Scientist: The target is crossover junction endodeoxyribonuclease RusA.

Target sequence: MELKFTVHGEPKGKGRPRFNTKTGHAITPKDTVIYENLVRMEYLNQCGETKFPDDAMLDMRIKAYYTIPPSRPKKKKELMRAGIIRPTKKPDMDNCIKIIADALNKIAYHDDTQIVDCQVRKFYSDDPRVEVRILDIKSPVNK

Starting binder sequence: MSKKEKKKVLKKFKKKLKKAMKKGRKIYKEFKKKDGSKGEQAQEDFDENYKQFNKDYEEYKKAKQ

A model of the two together, with the target as the first chain:
Amino acid sequence: MELKFTVHGEPKGKGRPRFNTKTGHAITPKDTVIYENLVRMEYLNQCGETKFPDDAMLDMRIKAYYTIPPSRPKKKKELMRAGIIRPTKKPDMDNCIKIIADALNKIAYHDDTQIVDCQVRKFYSDDPRVEVRILDIKSPVNK
Amino acid sequence: MSKKEKKKVLKKFKKKLKKAMKKGRKIYKEFKKKDGSKGEQAQEDFDENYKQFNKDYEEYKKAKQ
């Protein structure tokens, strides 16, 4: 089984949680919460209520498309569009996939511990977005 | 809930979801600008849109059961 969806808008990475010393609970930054909620709506709109089995081994692949800076020379912008110049700036690749994976817990799969393979690629685009692909890895069947 | 009422709720949810999603995308773009009072307003707008989406989604889930 394979699912694909796009989170439109500039890529966001998982922000560091803060702890409320009174309650002991972690406080997720507001921009992280907003993006995770956007991811959930995008998934439901594009993939419906499809959910991988709780015992599935998953491969999650993302392509994060960053905004091309408008001030760059035309030749450099064309290299960015072509995927030859790629982003070496925040958000970091691990935080990009972490925010997606966390958002989809109990929605696309039971738990992101099921993700056994991952891939993150960063590109520039005139259409900033994160393309997400989740596939069920066929496991060898134990007899 | 009657079978007719369930079908109506299920049909309306798909339309409500698309509307909420388009609105959510627009608000997120405004939030990313991080302009002081506009950033706070965009956050409030997003939260309100998401609350309405959750309410509609819970109704849809009940109708689907």

Colleague: Every structure and effect here comes from prediction rather than measurement.

Scientist: What is the expected affinity change for mutating the binder's lysine 32 to arginine?

Colleague: An increase, and this becomes the best design so far. Lys32, in the first helix, only grazes a target loop, whereas Arg32 hydrogen bonds to the backbone of that loop's Glu10 and Pro11. Elsewhere, binder Tyr28 gains contact with target Ile34, binder Asp47 pairs with target Lys30, and binder Phe46 leaves target Met41. With so much shifting, the cause of the gain is uncertain.

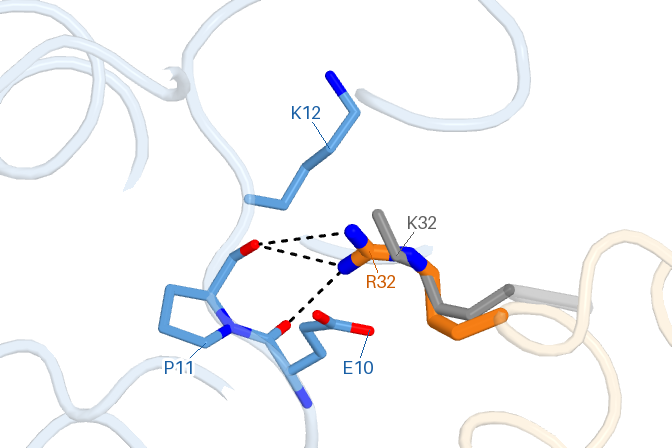
Lysine 32 (old, gray) to arginine (new, orange), with the target's Glu10, Pro11 and Lys12 in blue. In every panel, a dashed line is a polar contact in that particular model; only those that persist from model to model count as bonds in the text.

Scientist: With Arg32 carried forward, is phenylalanine 31 to tyrosine predicted to be deleterious to binding?

Colleague: No, it is neutral, and Phe31 stays. Either ring rests against the target's Asp31 and Ile34, and the added hydroxyl finds no partner there.

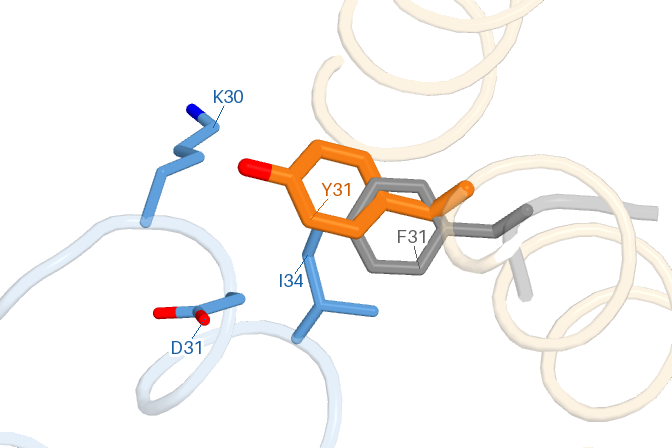
Phenylalanine 31 to tyrosine, with target Lys30, Asp31 and Ile34.

Scientist: In the computational model, does tyrosine 28 to arginine tighten or loosen the complex?

Colleague: It loosens it greatly. Tyr28, in the first helix, lies against the target's Gly9, Glu10, Ile34, Tyr35 and Leu38 and hydrogen bonds to the Glu10 backbone. Arginine keeps that bond and adds a salt bridge to target Asp31, but loses Gly9, while binder Arg32 gives up its backbone bonds. A flexible, charged chain probably fills this largely nonpolar site less well than a ring.

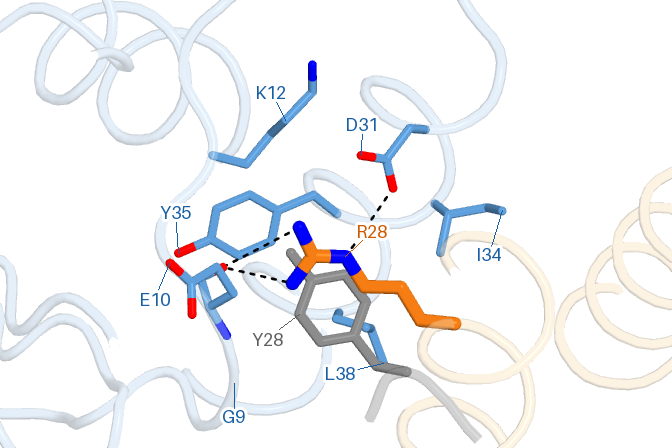
Tyrosine 28 to arginine, with target Gly9, Glu10, Asp31, Ile34, Tyr35 and Leu38.

Scientist: Would tyrosine 57 to leucine hurt the binder's modelled grip?

Colleague: Yes, it is predicted to weaken binding. Tyr57, in the second helix, leans on the target's Leu44, which leucine hardly reaches. Losing that nonpolar contact may account for the decline.

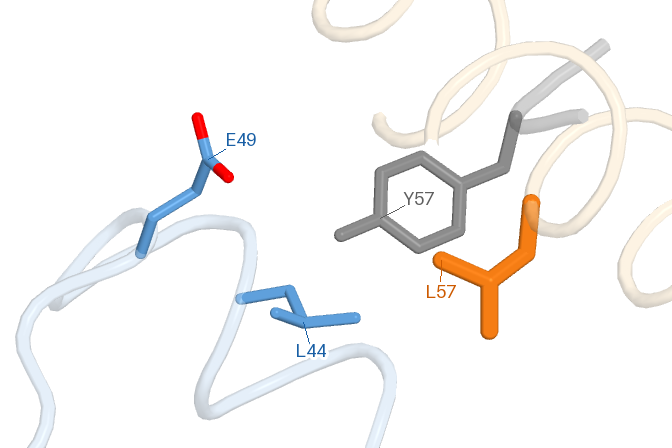
Tyrosine 57 to leucine, with target Leu44 and Glu49.

Scientist: What affinity change is expected from tyrosine 28 to phenylalanine?

Colleague: A decrease. The ring still meets the target's Gly9, Ile34, Tyr35 and Leu38, but without the hydroxyl it cannot hydrogen bond to the Glu10 backbone. That suggests the site needs a hydrogen bond donor as well as a ring.

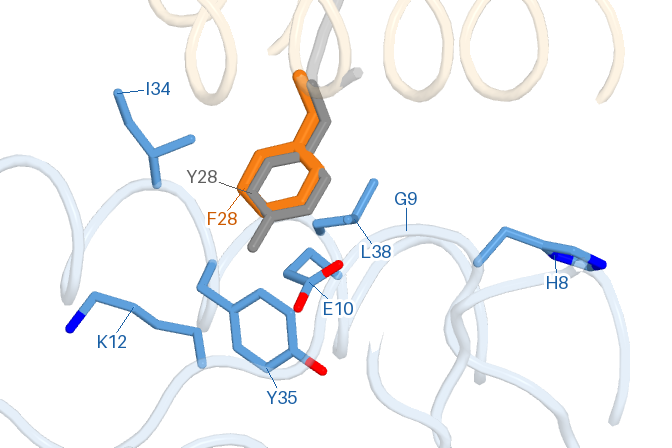
Tyrosine 28 to phenylalanine, with target Gly9, Glu10, Ile34, Tyr35 and Leu38.

Scientist: Is arginine 32 to asparagine deleterious in the model?

Colleague: No, it is neutral, so Arg32 remains. The shorter asparagine makes no lasting contact with the target, giving up the bonds to its Glu10 and Pro11. Those bonds seem dispensable, so they don't readily explain arginine's advantage over lysine.

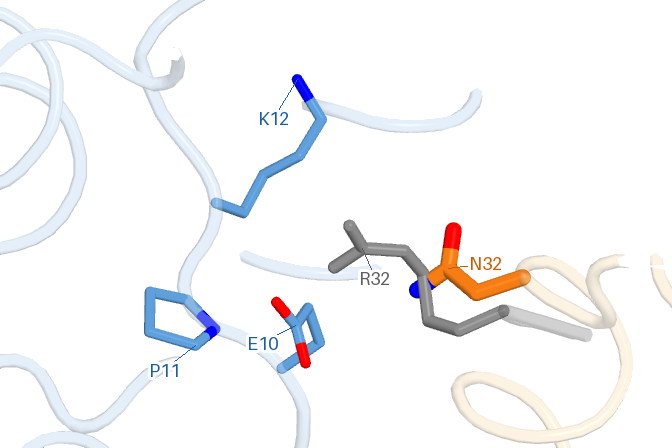
Arginine 32 to asparagine, with target Glu10, Pro11 and Lys12.

Scientist: Does phenylalanine 46 to glutamine tighten or loosen the predicted complex?

Colleague: It loosens it. Phe46, in the second helix, covers Ile34 and Asn37 on a target helix. Glutamine hydrogen bonds to the Ile34 backbone but lets go of Asn37. Binder Leu17 also leaves target Leu44 and Asn45, and binder Asp47 trades its salt bridge for a hydrogen bond. The new polar contacts apparently cannot replace a broad hydrophobic ring.

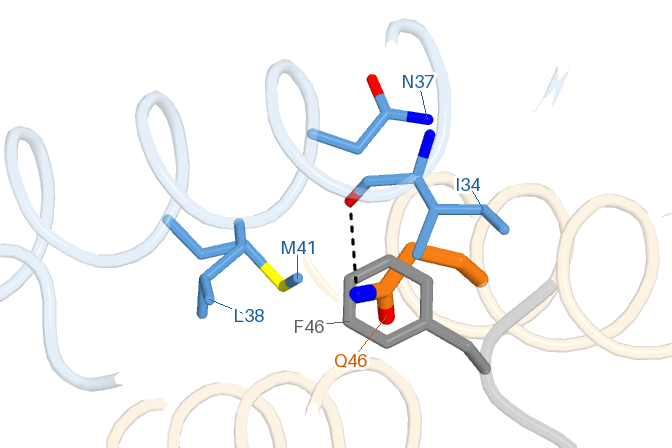
Phenylalanine 46 to glutamine, with target Ile34, Asn37, Leu38 and Met41.

Scientist: Would lysine 18 to arginine be expected to hurt the binder's hold?

Colleague: No, predicted binding holds steady, and Lys18 stays. Both side chains only brush the target's Asn45 from the first helix, so exchanging one positive charge for another changes little.

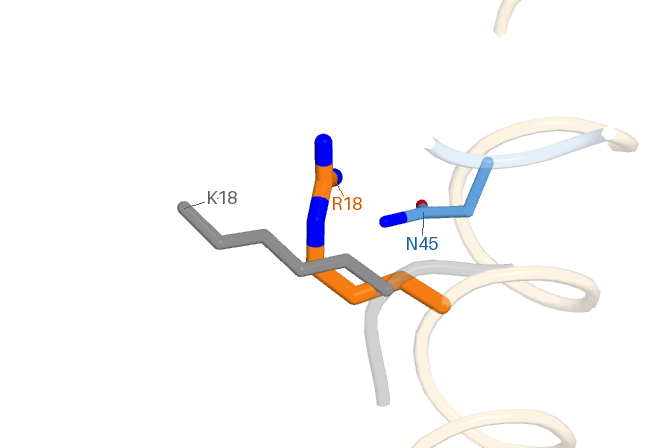
Lysine 18 to arginine, beside target Asn45.

Scientist: What is the expected affinity change for tyrosine 28 to histidine?

Colleague: None to speak of, and Tyr28 is retained. Histidine keeps the target's Gly9, Tyr35 and Leu38 and the hydrogen bond to the Glu10 backbone. It loses target Ile34, which binder Ile27 picks up, and binder Arg32 loses its backbone bonds. Like tyrosine, histidine combines a flat ring with a donor, which is probably why it can stand in.

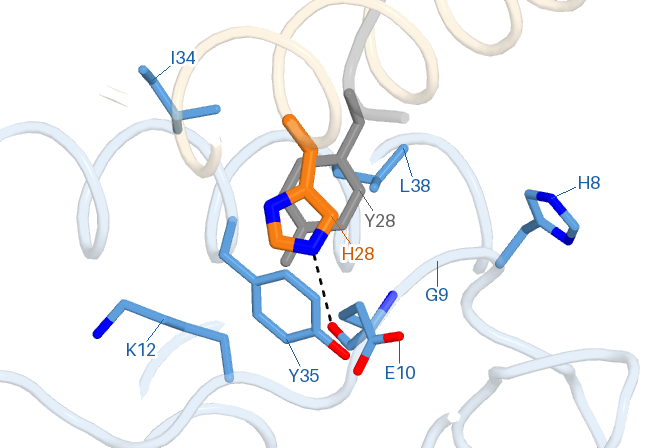
Tyrosine 28 to histidine, with target Gly9, Glu10, Ile34, Tyr35 and Leu38.

Scientist: Is arginine 32 to isoleucine predicted to harm binding?

Colleague: No, it is neutral, and the best design so far is unchanged. Isoleucine touches the target's Glu10, but its side chain cannot form hydrogen bonds. With asparagine also tolerated, this position appears to accept quite varied chemistry.

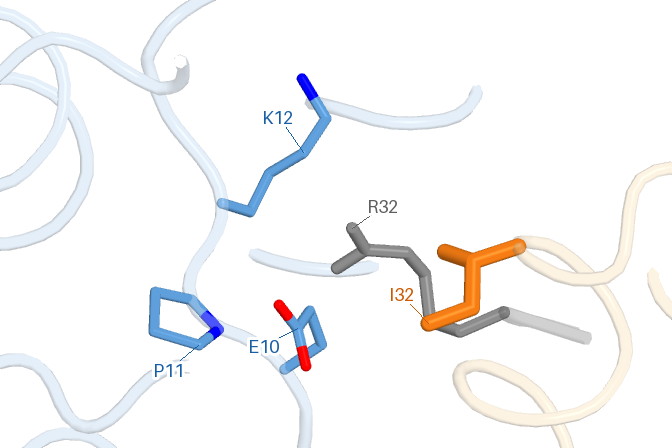
Arginine 32 to isoleucine, with target Glu10, Pro11 and Lys12.

Scientist: In the model, do leucine 17 to tryptophan and tyrosine 60 to asparagine together tighten or loosen the complex?

Colleague: Neither, and the pair is not kept. Leu17 sits against the target's Leu44 and Asn45, whereas tryptophan hydrogen bonds to Asn45. Asn60 loses tyrosine's contact with target Glu49. Binder Lys64 also loses its salt bridge to that glutamate, while binder Lys61 and Glu58 move near it. Gains and losses may cancel, but the two mutations can't be judged separately.

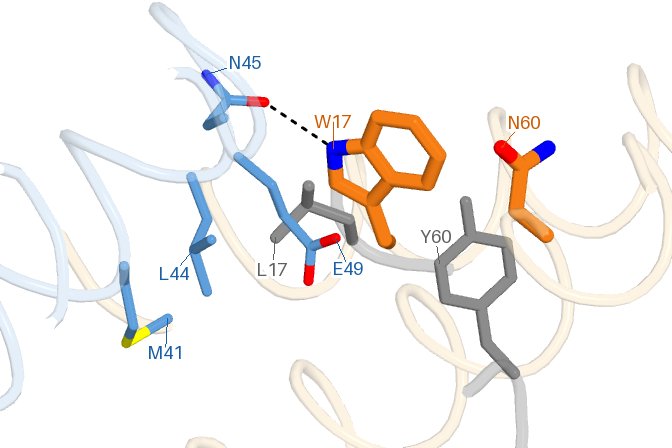
Leucine 17 to tryptophan and tyrosine 60 to asparagine, with target Met41, Leu44, Asn45 and Glu49.

Scientist: Would methionine 21 to glutamine hurt the modelled grip?

Colleague: Yes, binding is predicted to weaken. Met21, in the first helix, nestles against the target's Met41, Glu42 and Asn45. Glutamine keeps them all and even hydrogen bonds to Glu42. Tucking a polar amide beside Met41 may cost more in lost contact with water than that bond repays.

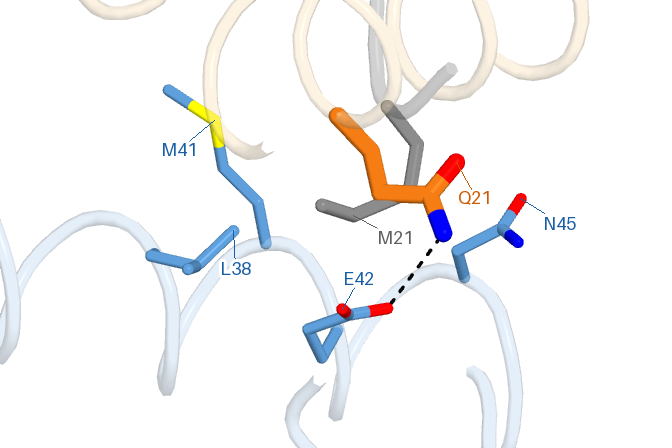
Methionine 21 to glutamine, with target Leu38, Met41, Glu42 and Asn45.

Scientist: What affinity change is expected for phenylalanine 46 to threonine combined with tyrosine 50 to arginine?

Colleague: A large decrease. Thr46 still touches the target's Ile34 and Asn37, with much less surface to offer. Arg50 keeps tyrosine's contact with Asn37 and reaches target Met41, but brings its positive charge close to target Arg40. Binder Leu17 also loses its contacts, and binder Asp47 its salt bridge. Lost aromatic surface and charge repulsion are both plausible causes, in unknown shares.

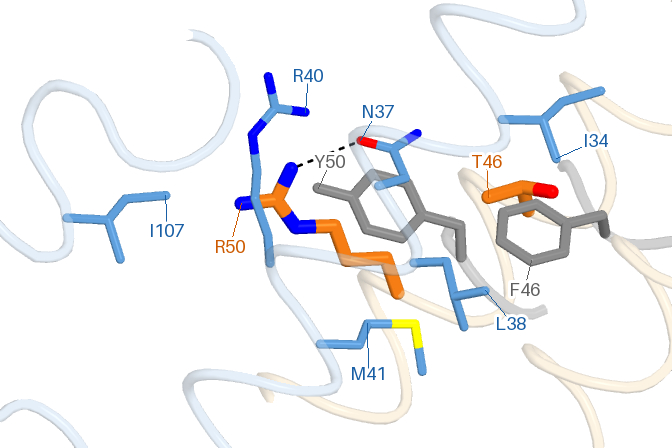
Phenylalanine 46 to threonine and tyrosine 50 to arginine, with target Ile34, Asn37, Leu38, Arg40 and Met41.

Scientist: Is lysine 64 to histidine deleterious to predicted binding?

Colleague: No, it is neutral, and Lys64 stays. Histidine drops the salt bridge to the target's Glu49 and makes no stable contact in its place. That pairing, at the end of the binder's second helix, is probably too exposed to water to contribute much.

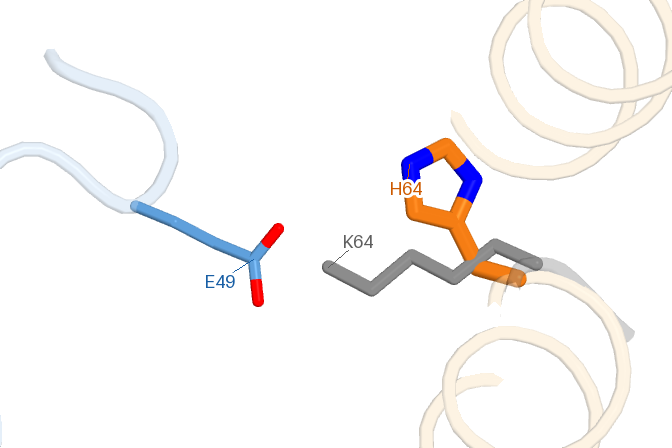
Lysine 64 to histidine, beside target Glu49.

Scientist: Does alanine 20 to tyrosine tighten or loosen the computed complex?

Colleague: It loosens it. Alanine and tyrosine alike only skim the target's Met41, so the contacts don't explain the loss. The bulky ring might crowd the binder's own helices, but that is a guess.

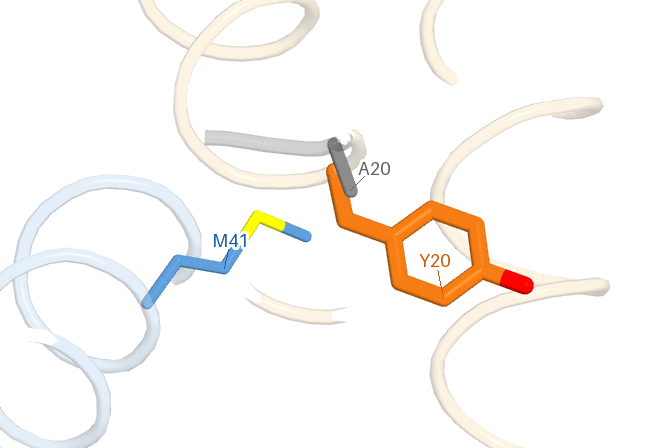
Alanine 20 to tyrosine, beside target Met41.

Scientist: Would phenylalanine 13 to isoleucine with phenylalanine 53 to leucine be expected to hurt the grip?

Colleague: Yes, predicted binding weakens sharply. Position 13 has no persistent target contact before or after, and Leu53 meets target Met41 as phenylalanine does. The losses lie elsewhere: binder Leu17 leaves target Leu44 and Asn45, and binder Tyr28 leaves target Ile34. Shrinking a residue in each helix may change how the helices sit together, though neither mutation can be singled out.

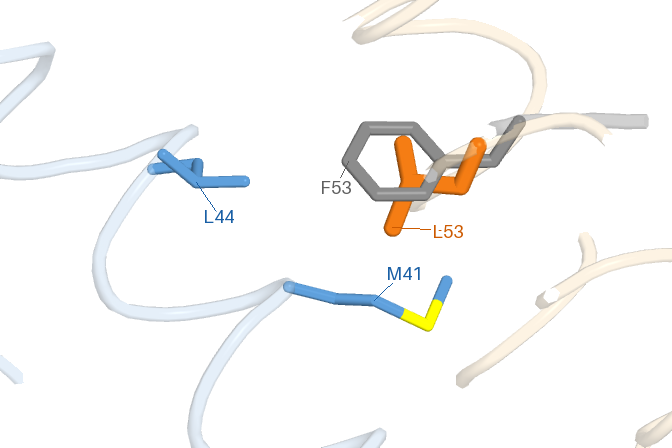
Phenylalanine 53 to leucine, with target Met41 and Leu44.

Scientist: What is the expected affinity change for methionine 21 to valine together with tyrosine 57 to threonine?

Colleague: An increase, making this the best design so far, with both mutations carried forward. Val21 keeps the target's Met41 and Asn45 but not Glu42. Thr57 keeps the contact with target Leu44 that fades with leucine, and binder Tyr28 loses target Ile34. No new contact explains the gain. These compact, branched side chains may let the helices seat better, but neither can take the credit alone.

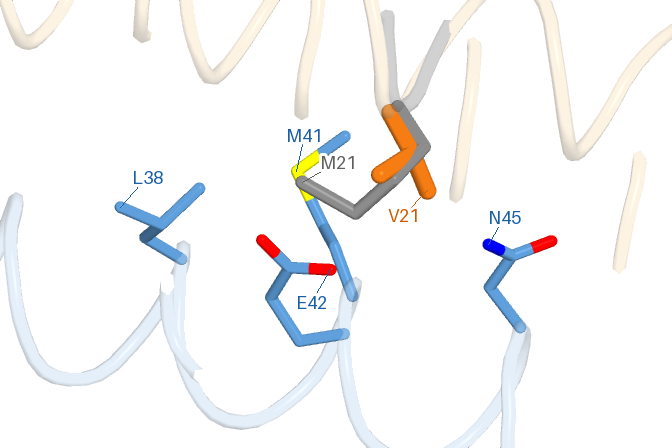
Methionine 21 to valine, with target Leu38, Met41, Glu42 and Asn45.

Scientist: With Val21 and Thr57 in place, is tyrosine 28 to arginine predicted to be deleterious?

Colleague: Yes, severely. Arginine again keeps the bond to the target's Glu10 backbone and pairs with its Asp31, but now loses both Gly9 and Leu38. Binder Arg32 also pulls away from Glu10. The same result in both backgrounds suggests that a salt bridge cannot replace the ring's fit.

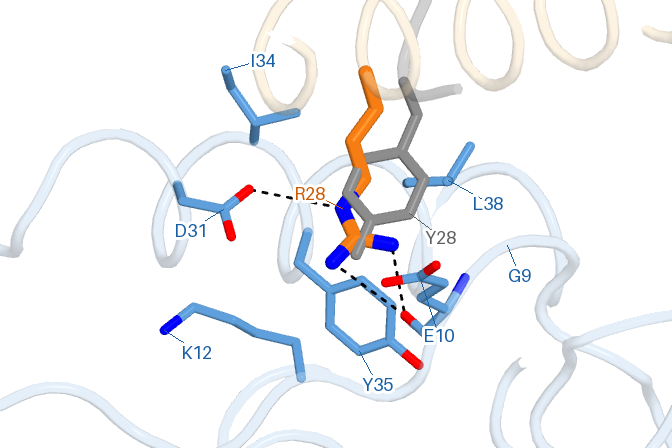
Tyrosine 28 to arginine, with target Gly9, Glu10, Asp31, Ile34, Tyr35 and Leu38.

Scientist: And does phenylalanine 31 to tyrosine tighten or loosen this modelled complex?

Colleague: Neither; it is essentially unchanged, so Phe31 stays. As before, both rings lie against the target's Asp31 and Ile34, and the hydroxyl adds no bond.

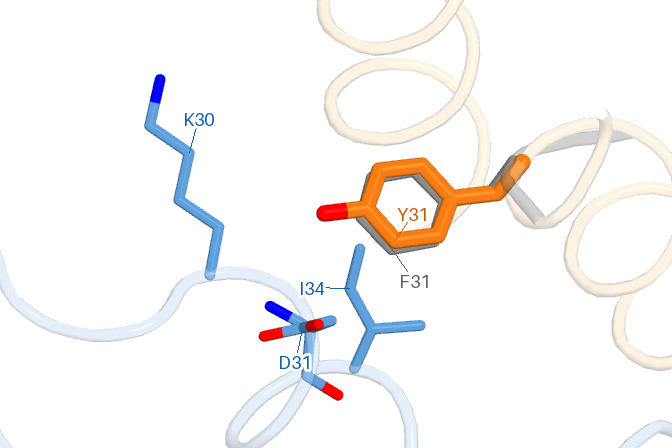
Phenylalanine 31 to tyrosine, with target Lys30, Asp31 and Ile34.

Scientist: Which design is best overall?

Colleague: The one combining lysine 32 to arginine, methionine 21 to valine and tyrosine 57 to threonine. It is predicted to bind far better than the starting design, with a confidently modelled interface.

Final binder sequence: MSKKEKKKVLKKFKKKLKKAVKKGRKIYKEFRKKDGSKGEQAQEDFDENYKQFNKDTEEYKKAKQ

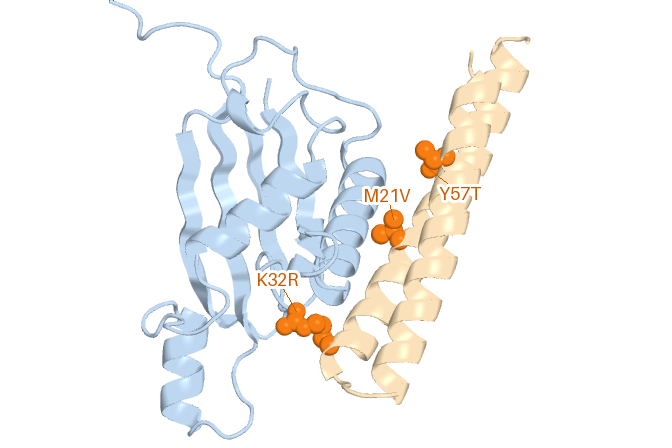
The whole final complex, with the target in pale blue, the binder in pale orange and the side chains that differ from the start as orange spheres.

Scientist: So what does this target want from a binder?

Colleague: The predictions favor largely nonpolar coverage of the target helix bearing Ile34, Leu38, Met41 and Leu44, anchored to the loop at Gly9 and Glu10. Binder position 28 is the most clearly defined: it wants a ring that can donate a hydrogen bond to the target's Glu10 backbone, either tyrosine or histidine. Phenylalanine is preferred to glutamine at 46, and the aromatics at 13, 50 and 53 are worth keeping, though they are changed only in pairs of mutations. Position 21 favors a nonpolar side chain and 57 one that stays against target Leu44, with valine and threonine doing best as a pair.

Binder Leu17, the ring at 31 and Arg25, which pairs with target Glu42, round out the interface. Position 31 accepts phenylalanine or tyrosine, 32 does about equally well with arginine, asparagine or isoleucine, and 18 and 64 tolerate the substitutions tried.

The predictions argue against arginine or phenylalanine at 28, glutamine at 21 or 46, leucine at 57, tyrosine at 20, and possibly a positive charge near the target's Arg40. Here, an extra hydrogen bond or salt bridge does not make up for giving away a well-fitted ring or hydrophobic side chain.